# A minibinder against the Klebsiella phage repressor CI

A phenylalanine on a strand near the end of the target, phage repressor protein CI from Klebsiella, lay beneath the second helix of an 81-residue minibinder. The structures described here were computed, and each outcome reflects a predicted interface rather than a measured affinity.

Target sequence: MRADGDDDKKPSHINHDVFRVDILDLAVSAGPGIVNQEFVEILHSVEYAPAEARHMFDGRKAENIRIINVRGDSMSGTIEPGDLLFVDISVKSFDGDGIYAFLYDDTAHVKRLQKMKDKLLVISDNKSYAAWDPIEKDEMNRVFVFGKVIGSMPQTYRKHG

Starting binder: RARLKMSPANLQLFLDFLRRKFGGPEEVELTYDEFYTVLFEFIVAVKPANDDLSDVSFKDLDEVAREMQENGAKSITFNLQ

Modelled complex:
Amino acid sequence: MRADGDDDKKPSHINHDVFRVDILDLAVSAGPGIVNQEFVEILHSVEYAPAEARHMFDGRKAENIRIINVRGDSMSGTIEPGDLLFVDISVKSFDGDGIYAFLYDDTAHVKRLQKMKDKLLVISDNKSYAAWDPIEKDEMNRVFVFGKVIGSMPQTYRKHG
Amino acid sequence: RARLKMSPANLQLFLDFLRRKFGGPEEVELTYDEFYTVLFEFIVAVKPANDDLSDVSFKDLDEVAREMQENGAKSITFNLQ
């Protein structure tokens, strides 16, 4: 079974260590008035040199990392719209203060989670967003962690002619 | 037996995503961890532009997975036919 979505590529790793990370592309149609029911191609990858991968990923396995493109601004000041996020999907529960991708009340979020005694704080770094009521200890099973954000990278392109 | 409460369009879109990801076996069986990883990938793939991850509710898929897990099922099987 191939999980990277590029089923026709031959393994190029037969002679080399390659740190290849999947990028999940976010090309979608506009809102309800313009409906594109076409499925988005999501399977691109980036290869990193071993030294760069050690720096960026701290010995994590490539198969546990996904790159996503953030378009919302709720984390502005820390993660800006258009940034690439590197998500460690092997993290399936809260394992310490940090930024997480998670499901809560049937929607997905990227927010800062912080343990405060027996509560879980959900923090938007953009303070124009309303604060969440803390998630109480007996409600923590309503949080389904997709992964932990381990880094981000601004994406800019400048055309020079 | 799991009951799906999804609209036909949402279910079809998710099944199409699974077909692209897994290459079209008749069925795919996912552990709960695998299901939530695939759900994350699906949410990112279909998310419109103005929210951090989702303008779209995936409550039906989440509820099915939770109900099956609470009832002792160890995995979720999707018929891709």
């Amino acid at each position: 079974m191939r999980a990277d979505g590029d089923d026709d590529k031959k393994p190029s790793h037969i002679n080399h260590d390659v740190f290849r990370v999947d990028i999940l592309d976010l090309a979608v149609s506009a809102g309800p008035g313009i409906v594109n029911q076409e499925f988005v191609e999501i399977l691109h990858s980036v290869e990193y040199a071993p030294a760069e991968a050690r720096h960026m990923f701290d010995g994590r396995k490539a198969e546990n990392i996904r790159i996503i493109n953030v378009r919302g601004d709720s984390m502005s000041g820390t993660i800006e719209p258009g940034d690439l996020l590197f998500v460690d999907i092997s993290v399936k529960s809260f394992d310490g203060d940090g930024i997480y991708a998670f499901l809560y009340d049937d929607t997905a979020h990227v927010k800062r989670l912080q343990k405060m005694k027996d509560k879980l704080l959900v923090i938007s770094d953009n303070k124009s967003y309303a604060a969440w009521d803390p998630i109480e200890k007996d409600e923590m099973n309503r949080v389904f962690v997709f992964g932990k954000v381990i880094g981000s990278m601004p994406q800019t392109y400048r055309k020079h002619g | 037996r799991a009951r799906l409460k999804m609209s036909p369009a949402n279910l079809q879109l998710f099944l199409d995503f699974l077909r692209r990801k897994f290459g079209g076996p008749e069925e795919v069986e996912l552990t709960y961890d695998e299901f939530y990883t695939v759900l994350f990938e699906f949410i990112v793939a279909v998310k419109p532009a103005n929210d951090d991850l989702s303008d779209v509710s995936f409550k039906d898929l989440d509820e099915v997975a939770r109900e099956m897990q609470e009832n002792g099922a160890k995995s979720i099987t999707f018929n891709l036919q």

That residue, target Phe146, met binder Tyr36, Phe40 and Ile43. The binder's first helix lay against target Phe39, its long loop ran past target Ala108, and its third helix reached target Phe144. Each mutant was built on the best design so far and compared with it. Mutations always refer to the binder.

## The first helix and the flanks of the second

The first mutant combined Arg20Met and Gly23Ala. Arg20 had packed on target Phe39, hydrogen-bonded to its backbone and formed a salt bridge with target Glu41; Gly23 had no steady contact. The ranking was essentially unchanged. Met20 only packed on target Glu41, while binder Leu13 reached target Phe39, suggesting that the arginine's polar bonds were dispensable.

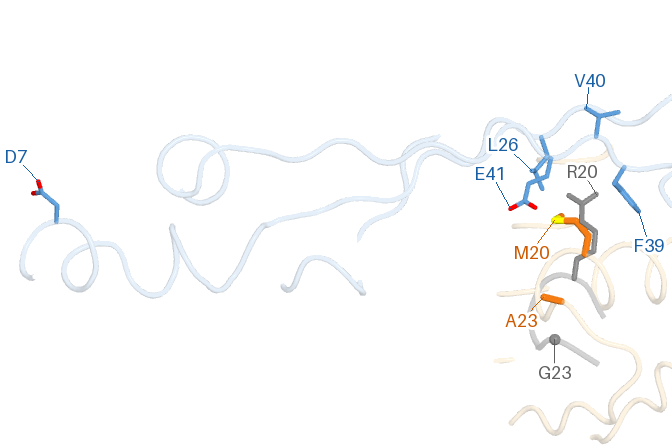
Arg20Met and Gly23Ala near target Phe39 and Glu41, with old side chains gray, new ones orange and target residues blue. The close-ups each come from a single predicted structure, whose polar contacts are dashed; the discussion ignores those that don't recur across predictions.

Asp33Thr and Asp51Leu removed aspartates that grazed target Lys92 and Arg71, respectively. This mutant ranked lower and could not be placed confidently. Both acids had faced positive side chains, so lost electrostatic attraction may have mattered.

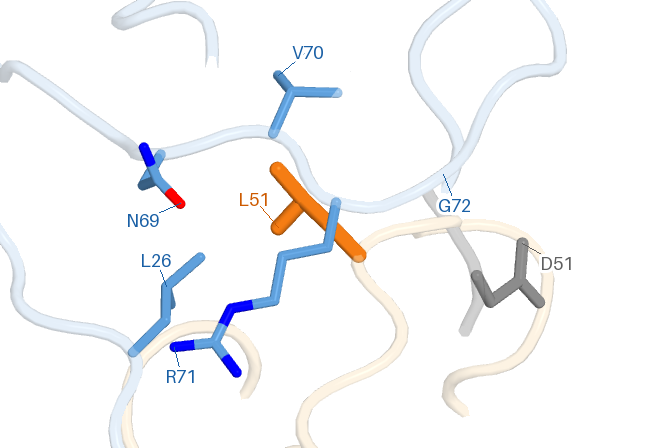
Asp51Leu overlaid on the earlier pose, near target Arg71 and Gly72.

Arg20Tyr again replaced the salt-bridging arginine, alongside Phe22Ile at a position without steady contact. The prediction held about level. The pose shifted, Tyr20 packed on target Glu41, and binder Leu13 and Ala45 picked up hydrophobic contacts that may have compensated.

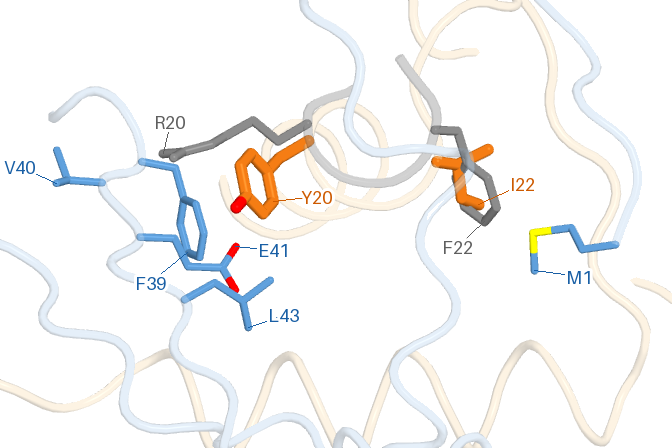
Arg20Tyr and Phe22Ile with target Phe39, Val40 and Glu41.

Ile43Lys altered a residue packed on target Ala108 and Phe146, and Lys47Glu one that brushed target Val28. A predicted loss followed, with no reliable pose. Burying a charged lysine on that nonpolar surface was a plausible cost, although the charge reversal at 47 may have contributed.

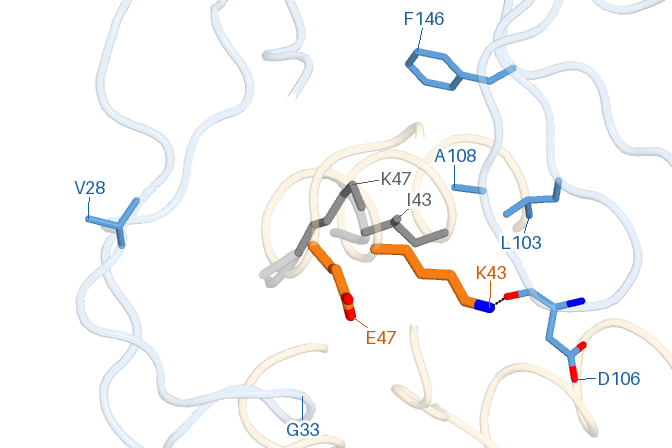
Ile43Lys and Lys47Glu with target Val28, Ala108 and Phe146.

Arg20Asn and Lys47Leu revisited the arginine beside target Phe39 and the lysine near target Val28. The mutant ranked about the same, leaving the starting design in place. Asn20 barely reached the target and Leu47 made no steady contact, so neither original side chain seemed essential.

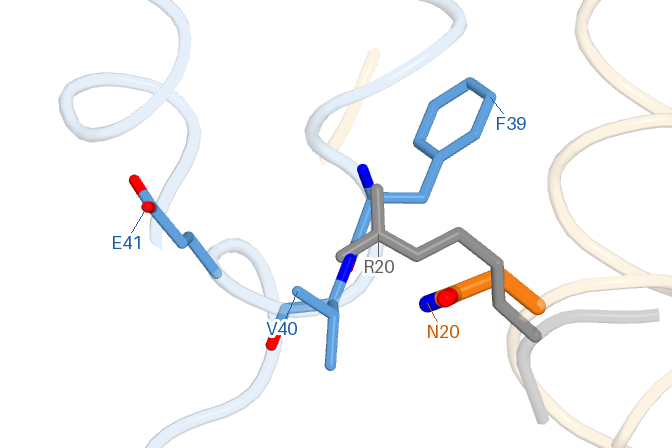
Arg20Asn beside target Phe39, Val40 and Glu41.

## The strand carrying target Phe144 and Phe146

Tyr36Leu changed a residue resting on both phenylalanines, and Gln69Arg one with no steady contact. The pair ranked far higher and became the best design so far. Leu36 kept both contacts and added target Lys92. Arg69 packed on target Phe144 and hydrogen-bonded to the backbone of target Met140 and Val143, as suits a long side chain able to donate to exposed carbonyls. Binder Ser54 also gained a backbone hydrogen bond with target Ala108. Either mutation, or both, could have driven the gain.

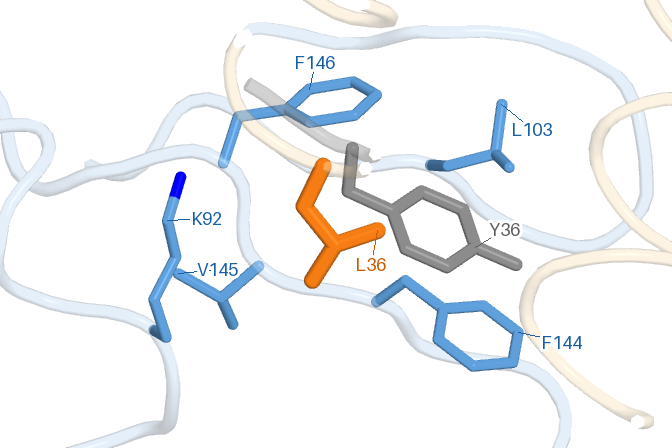
Tyr36Leu among target Lys92, Phe144 and Phe146.

Tyr32Asp replaced a ring now packed on target Phe144, while Ala45Gly removed a methyl group skimming target Phe39. The predicted loss was large, and the pose uncertain. Aspartate offers little to an aromatic surface, and glycine may have loosened the helix.

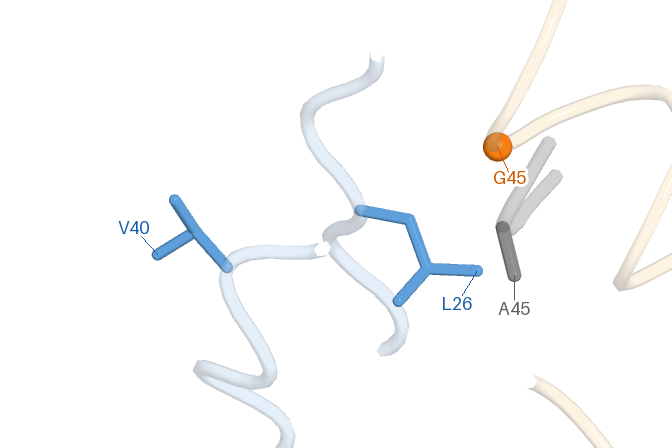
Ala45Gly near target Leu26 and Val40.

Next came Phe40Leu and Arg69Tyr. Phe40 had filled a pocket of target Leu24, Ile68, Val87, Ile89, Ala101 and Phe146, and Arg69 had bonded to the target backbone. The design ranked lower. Leu40 reached only target Leu24 and Phe146, apparently too small for the pocket, while Tyr69 packed on target Asn141 and Phe144 without the hydrogen bonds.

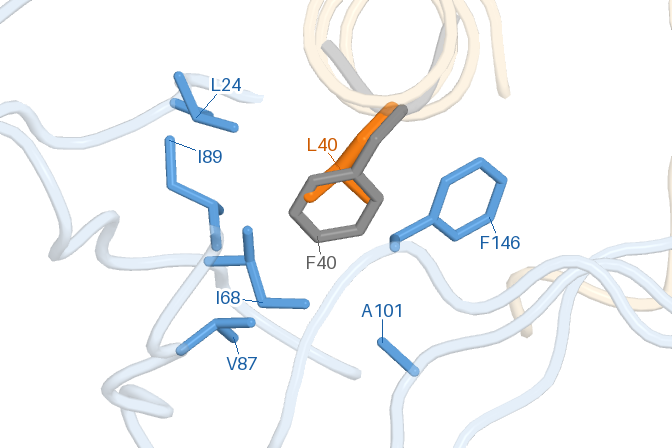
Phe40Leu in the pocket lined by target Ile68, Val87, Ile89 and Phe146.

## The long loop and its neighboring helices

Ser54Tyr changed the loop residue whose backbone paired with target Ala108, and Glu70Leu one that lightly touched target Asn141. This brought a predicted loss. Neither new residue held a steady contact, binder Leu53 left target Ala108, and Arg69 lost its bond to target Met140. The side chain at 54 may have influenced the loop's shape.

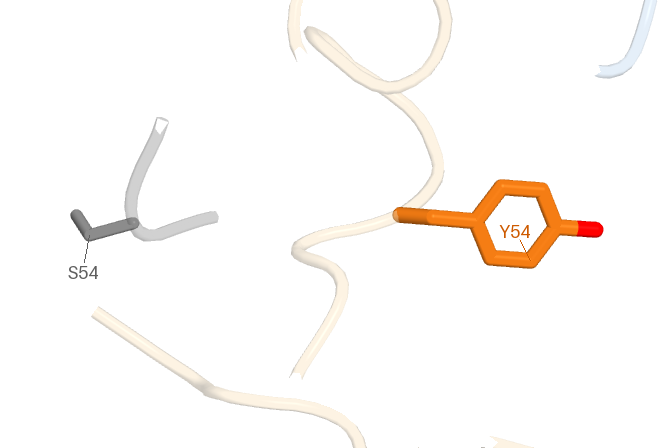
Ser54Tyr with the earlier binder overlaid on the new pose and no target residue near enough to draw.

Lys59Tyr, at a glancing contact with target Asp106, accompanied Arg69Met, at the backbone-bonding arginine. The mutant ranked far lower. Tyr59 remained marginal, Met69 kept only the packing on target Phe144, and the pose shifted. Like tyrosine, methionine failed to replace the arginine's hydrogen bonds, which pointed to those bonds as important.

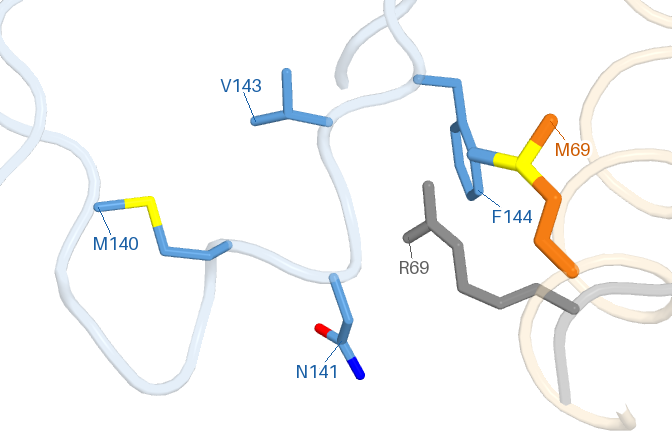
Arg69Met beside target Met140, Val143 and Phe144.

Ser54Tyr returned with Ser57His, replacing serines hydrogen-bonded to target Ala108 and Asp106, respectively. The result was a large predicted loss, with no dependable placement. It exceeded the earlier loss involving Tyr54, hinting that histidine also fitted poorly.

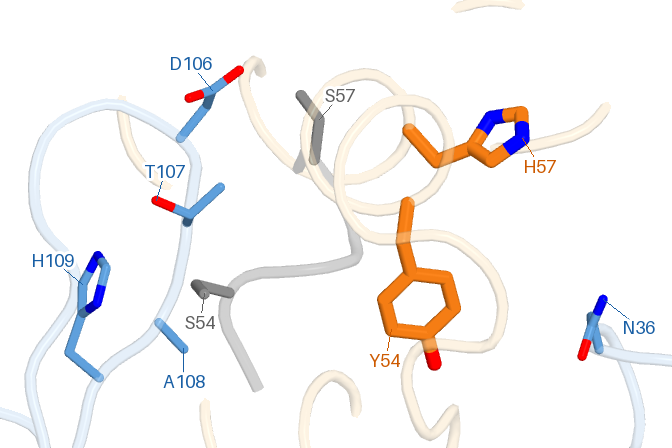
Ser54Tyr and Ser57His overlaid on the earlier pose, near target Asp106 and Ala108.

Arg20Ile and Asp33Gln changed residues that, by now, grazed target Phe39 and packed on target Lys92, respectively. The ranking fell sharply. Ile20 packed on target Phe39 and Leu43, but Gln33 scarcely touched the lysine, and in the shifted pose binder Leu36 left target Lys92 and Phe146. Given the earlier tolerance at 20, losing the acid was the likelier cause.

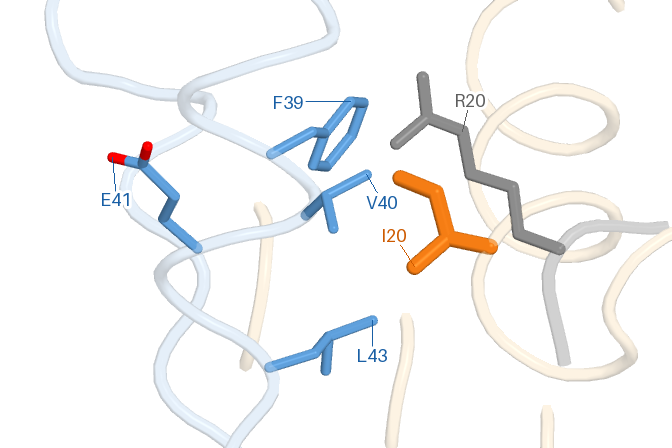
Arg20Ile near target Phe39 and Leu43.

Leu36Arg replaced the leucine on target Lys92, Phe144 and Phe146, and Ser54Gly the serine paired with target Ala108. These also ranked far lower. Arg36 hydrogen-bonded to the backbone of target Ile89, Val145 and Phe146, but its packing on Phe146 vanished and the pose moved. Gly54 lost the backbone pairing, perhaps through added flexibility. The new polar bonds apparently could not offset the disruption.

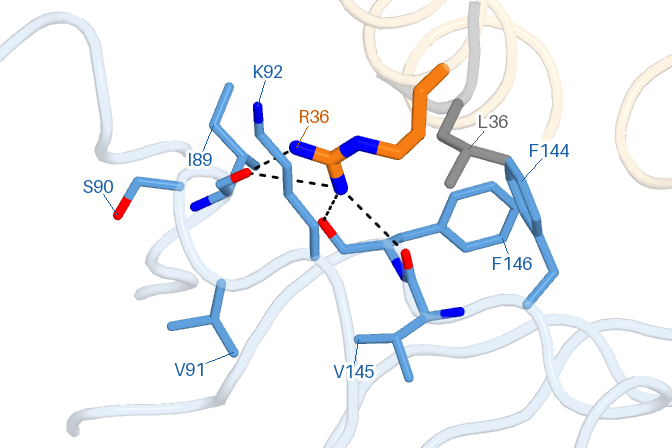
Leu36Arg among target Ile89, Lys92, Val145 and Phe146.

## Around target Asp106, Phe144 and Leu24

Asp62Ala removed an acid lying against target Asp105 and Asp106, while Ala65Leu enlarged a residue on target Phe144. The mutant ranked higher and was carried forward as the best design so far. Ala62 still touched target Asp106, Leu65 packed on target Phe144, and binder Arg66 gained a hydrogen bond to the backbone of target Asp105. Reduced charge repulsion and fuller coverage of the ring were both plausible, and the pairing left them inseparable.

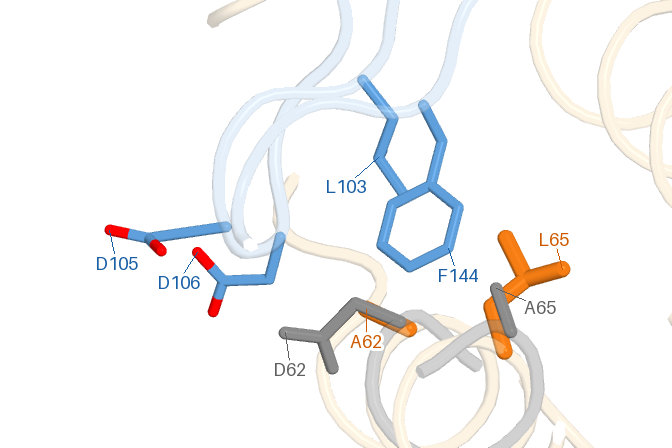
Asp62Ala and Ala65Leu with target Asp105, Asp106 and Phe144.

Leu53Ile and Leu65Met exchanged the leucines on target Ala108 and Phe144, respectively. The outcome was a predicted loss. Met65 retained its contact, but Ile53 had no steady partner, and binder Arg69 stopped packing on target Asn141. Isoleucine's branching near the backbone may have suited the loop poorly.

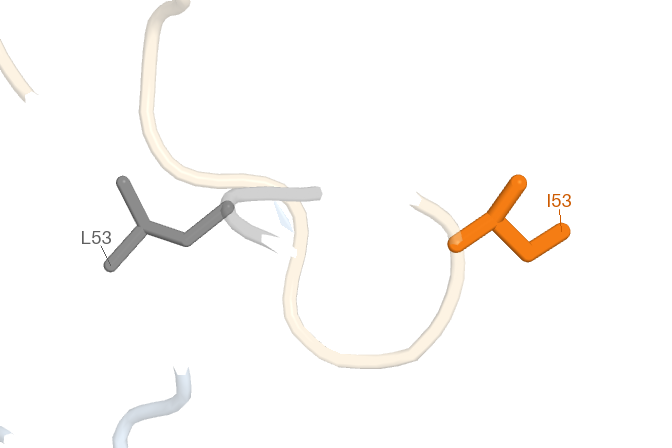
Leu53Ile with the earlier binder overlaid on the new pose and no target residue close enough to show.

Asp33Val replaced the acid on target Lys92, and Ala45Ile the small residue skirting target Glu38 and Phe39. Together they ranked lower. Val33 still touched the lysine, and Ile45 packed on target Leu24 and Phe39, but the pose shifted and binder Leu36 left target Phe144. The added bulk may have displaced the helix, or the missing charge may have mattered again.

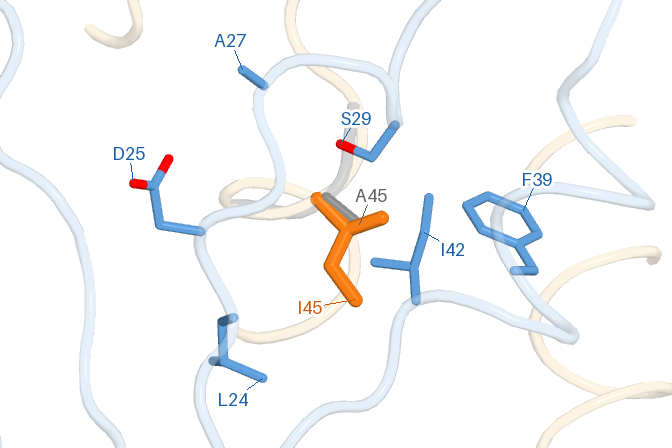
Ala45Ile near target Leu24 and Phe39.

Asp16Ser changed a residue packed on target Phe39, and Glu41Leu one that touched target Leu24 and formed a salt bridge with target Arg66. A predicted loss resulted. Ser16 had no steady contact, while Leu41 packed on target Leu24 and Phe146 in a shifted pose. The salt bridge may have helped hold the helix in register.

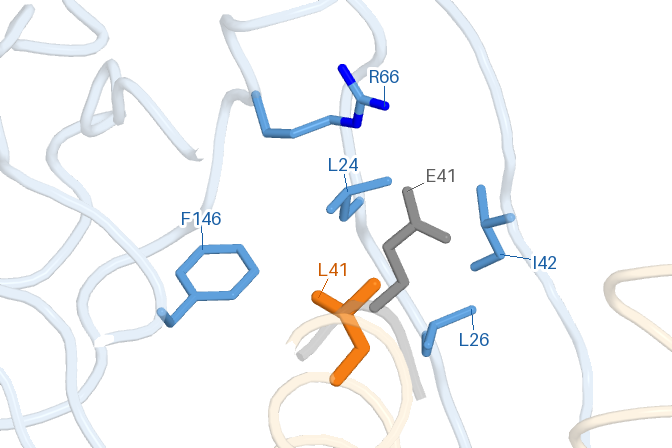
Glu41Leu among target Leu24, Arg66 and Phe146.

## What this target wants from a binder

The best design overall carried Tyr36Leu, Asp62Ala, Ala65Leu and Gln69Arg. It ranked far higher than the start, with a confidently predicted interface.

Final binder: RARLKMSPANLQLFLDFLRRKFGGPEEVELTYDEFLTVLFEFIVAVKPANDDLSDVSFKDLAEVLREMRENGAKSITFNLQ

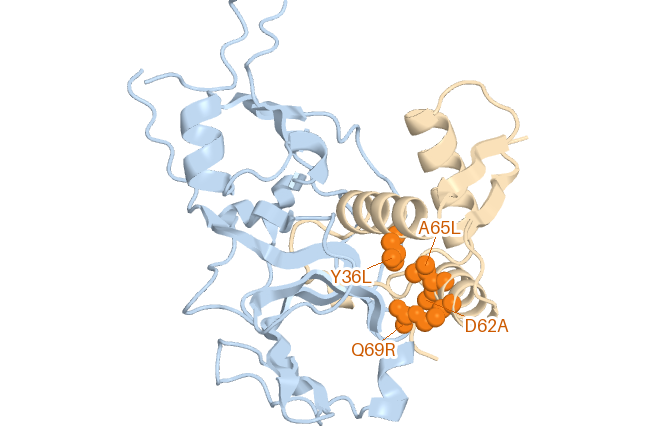
The final complex, with the target pale blue, the binder pale orange and side chains differing from the start as orange spheres.

Because mutations came in pairs, preferences at single positions remain inferences. The predictions favor a hydrophobic center: binder Phe40 filling the pocket, Leu36 and Ile43 on target Phe146, and Tyr32 and Leu65 on target Phe144. Around it, they favor binder Arg69 bonding to the target backbone, Asp33 near target Lys92, Glu41 opposite target Arg66, and a small neutral residue at 62 beside the target's aspartates. In the binder loop, Leu53, Ser54 and Ser57 were preferred, while position 20 tolerated varied side chains.

The predictions argue against charges at binder positions 32, 36 and 43, a smaller residue at 40, bulky replacements for the loop serines, and either glycine or isoleucine at 45. Added hydrophobic contacts did not pay off when the second helix lost its seat on the target's phenylalanines.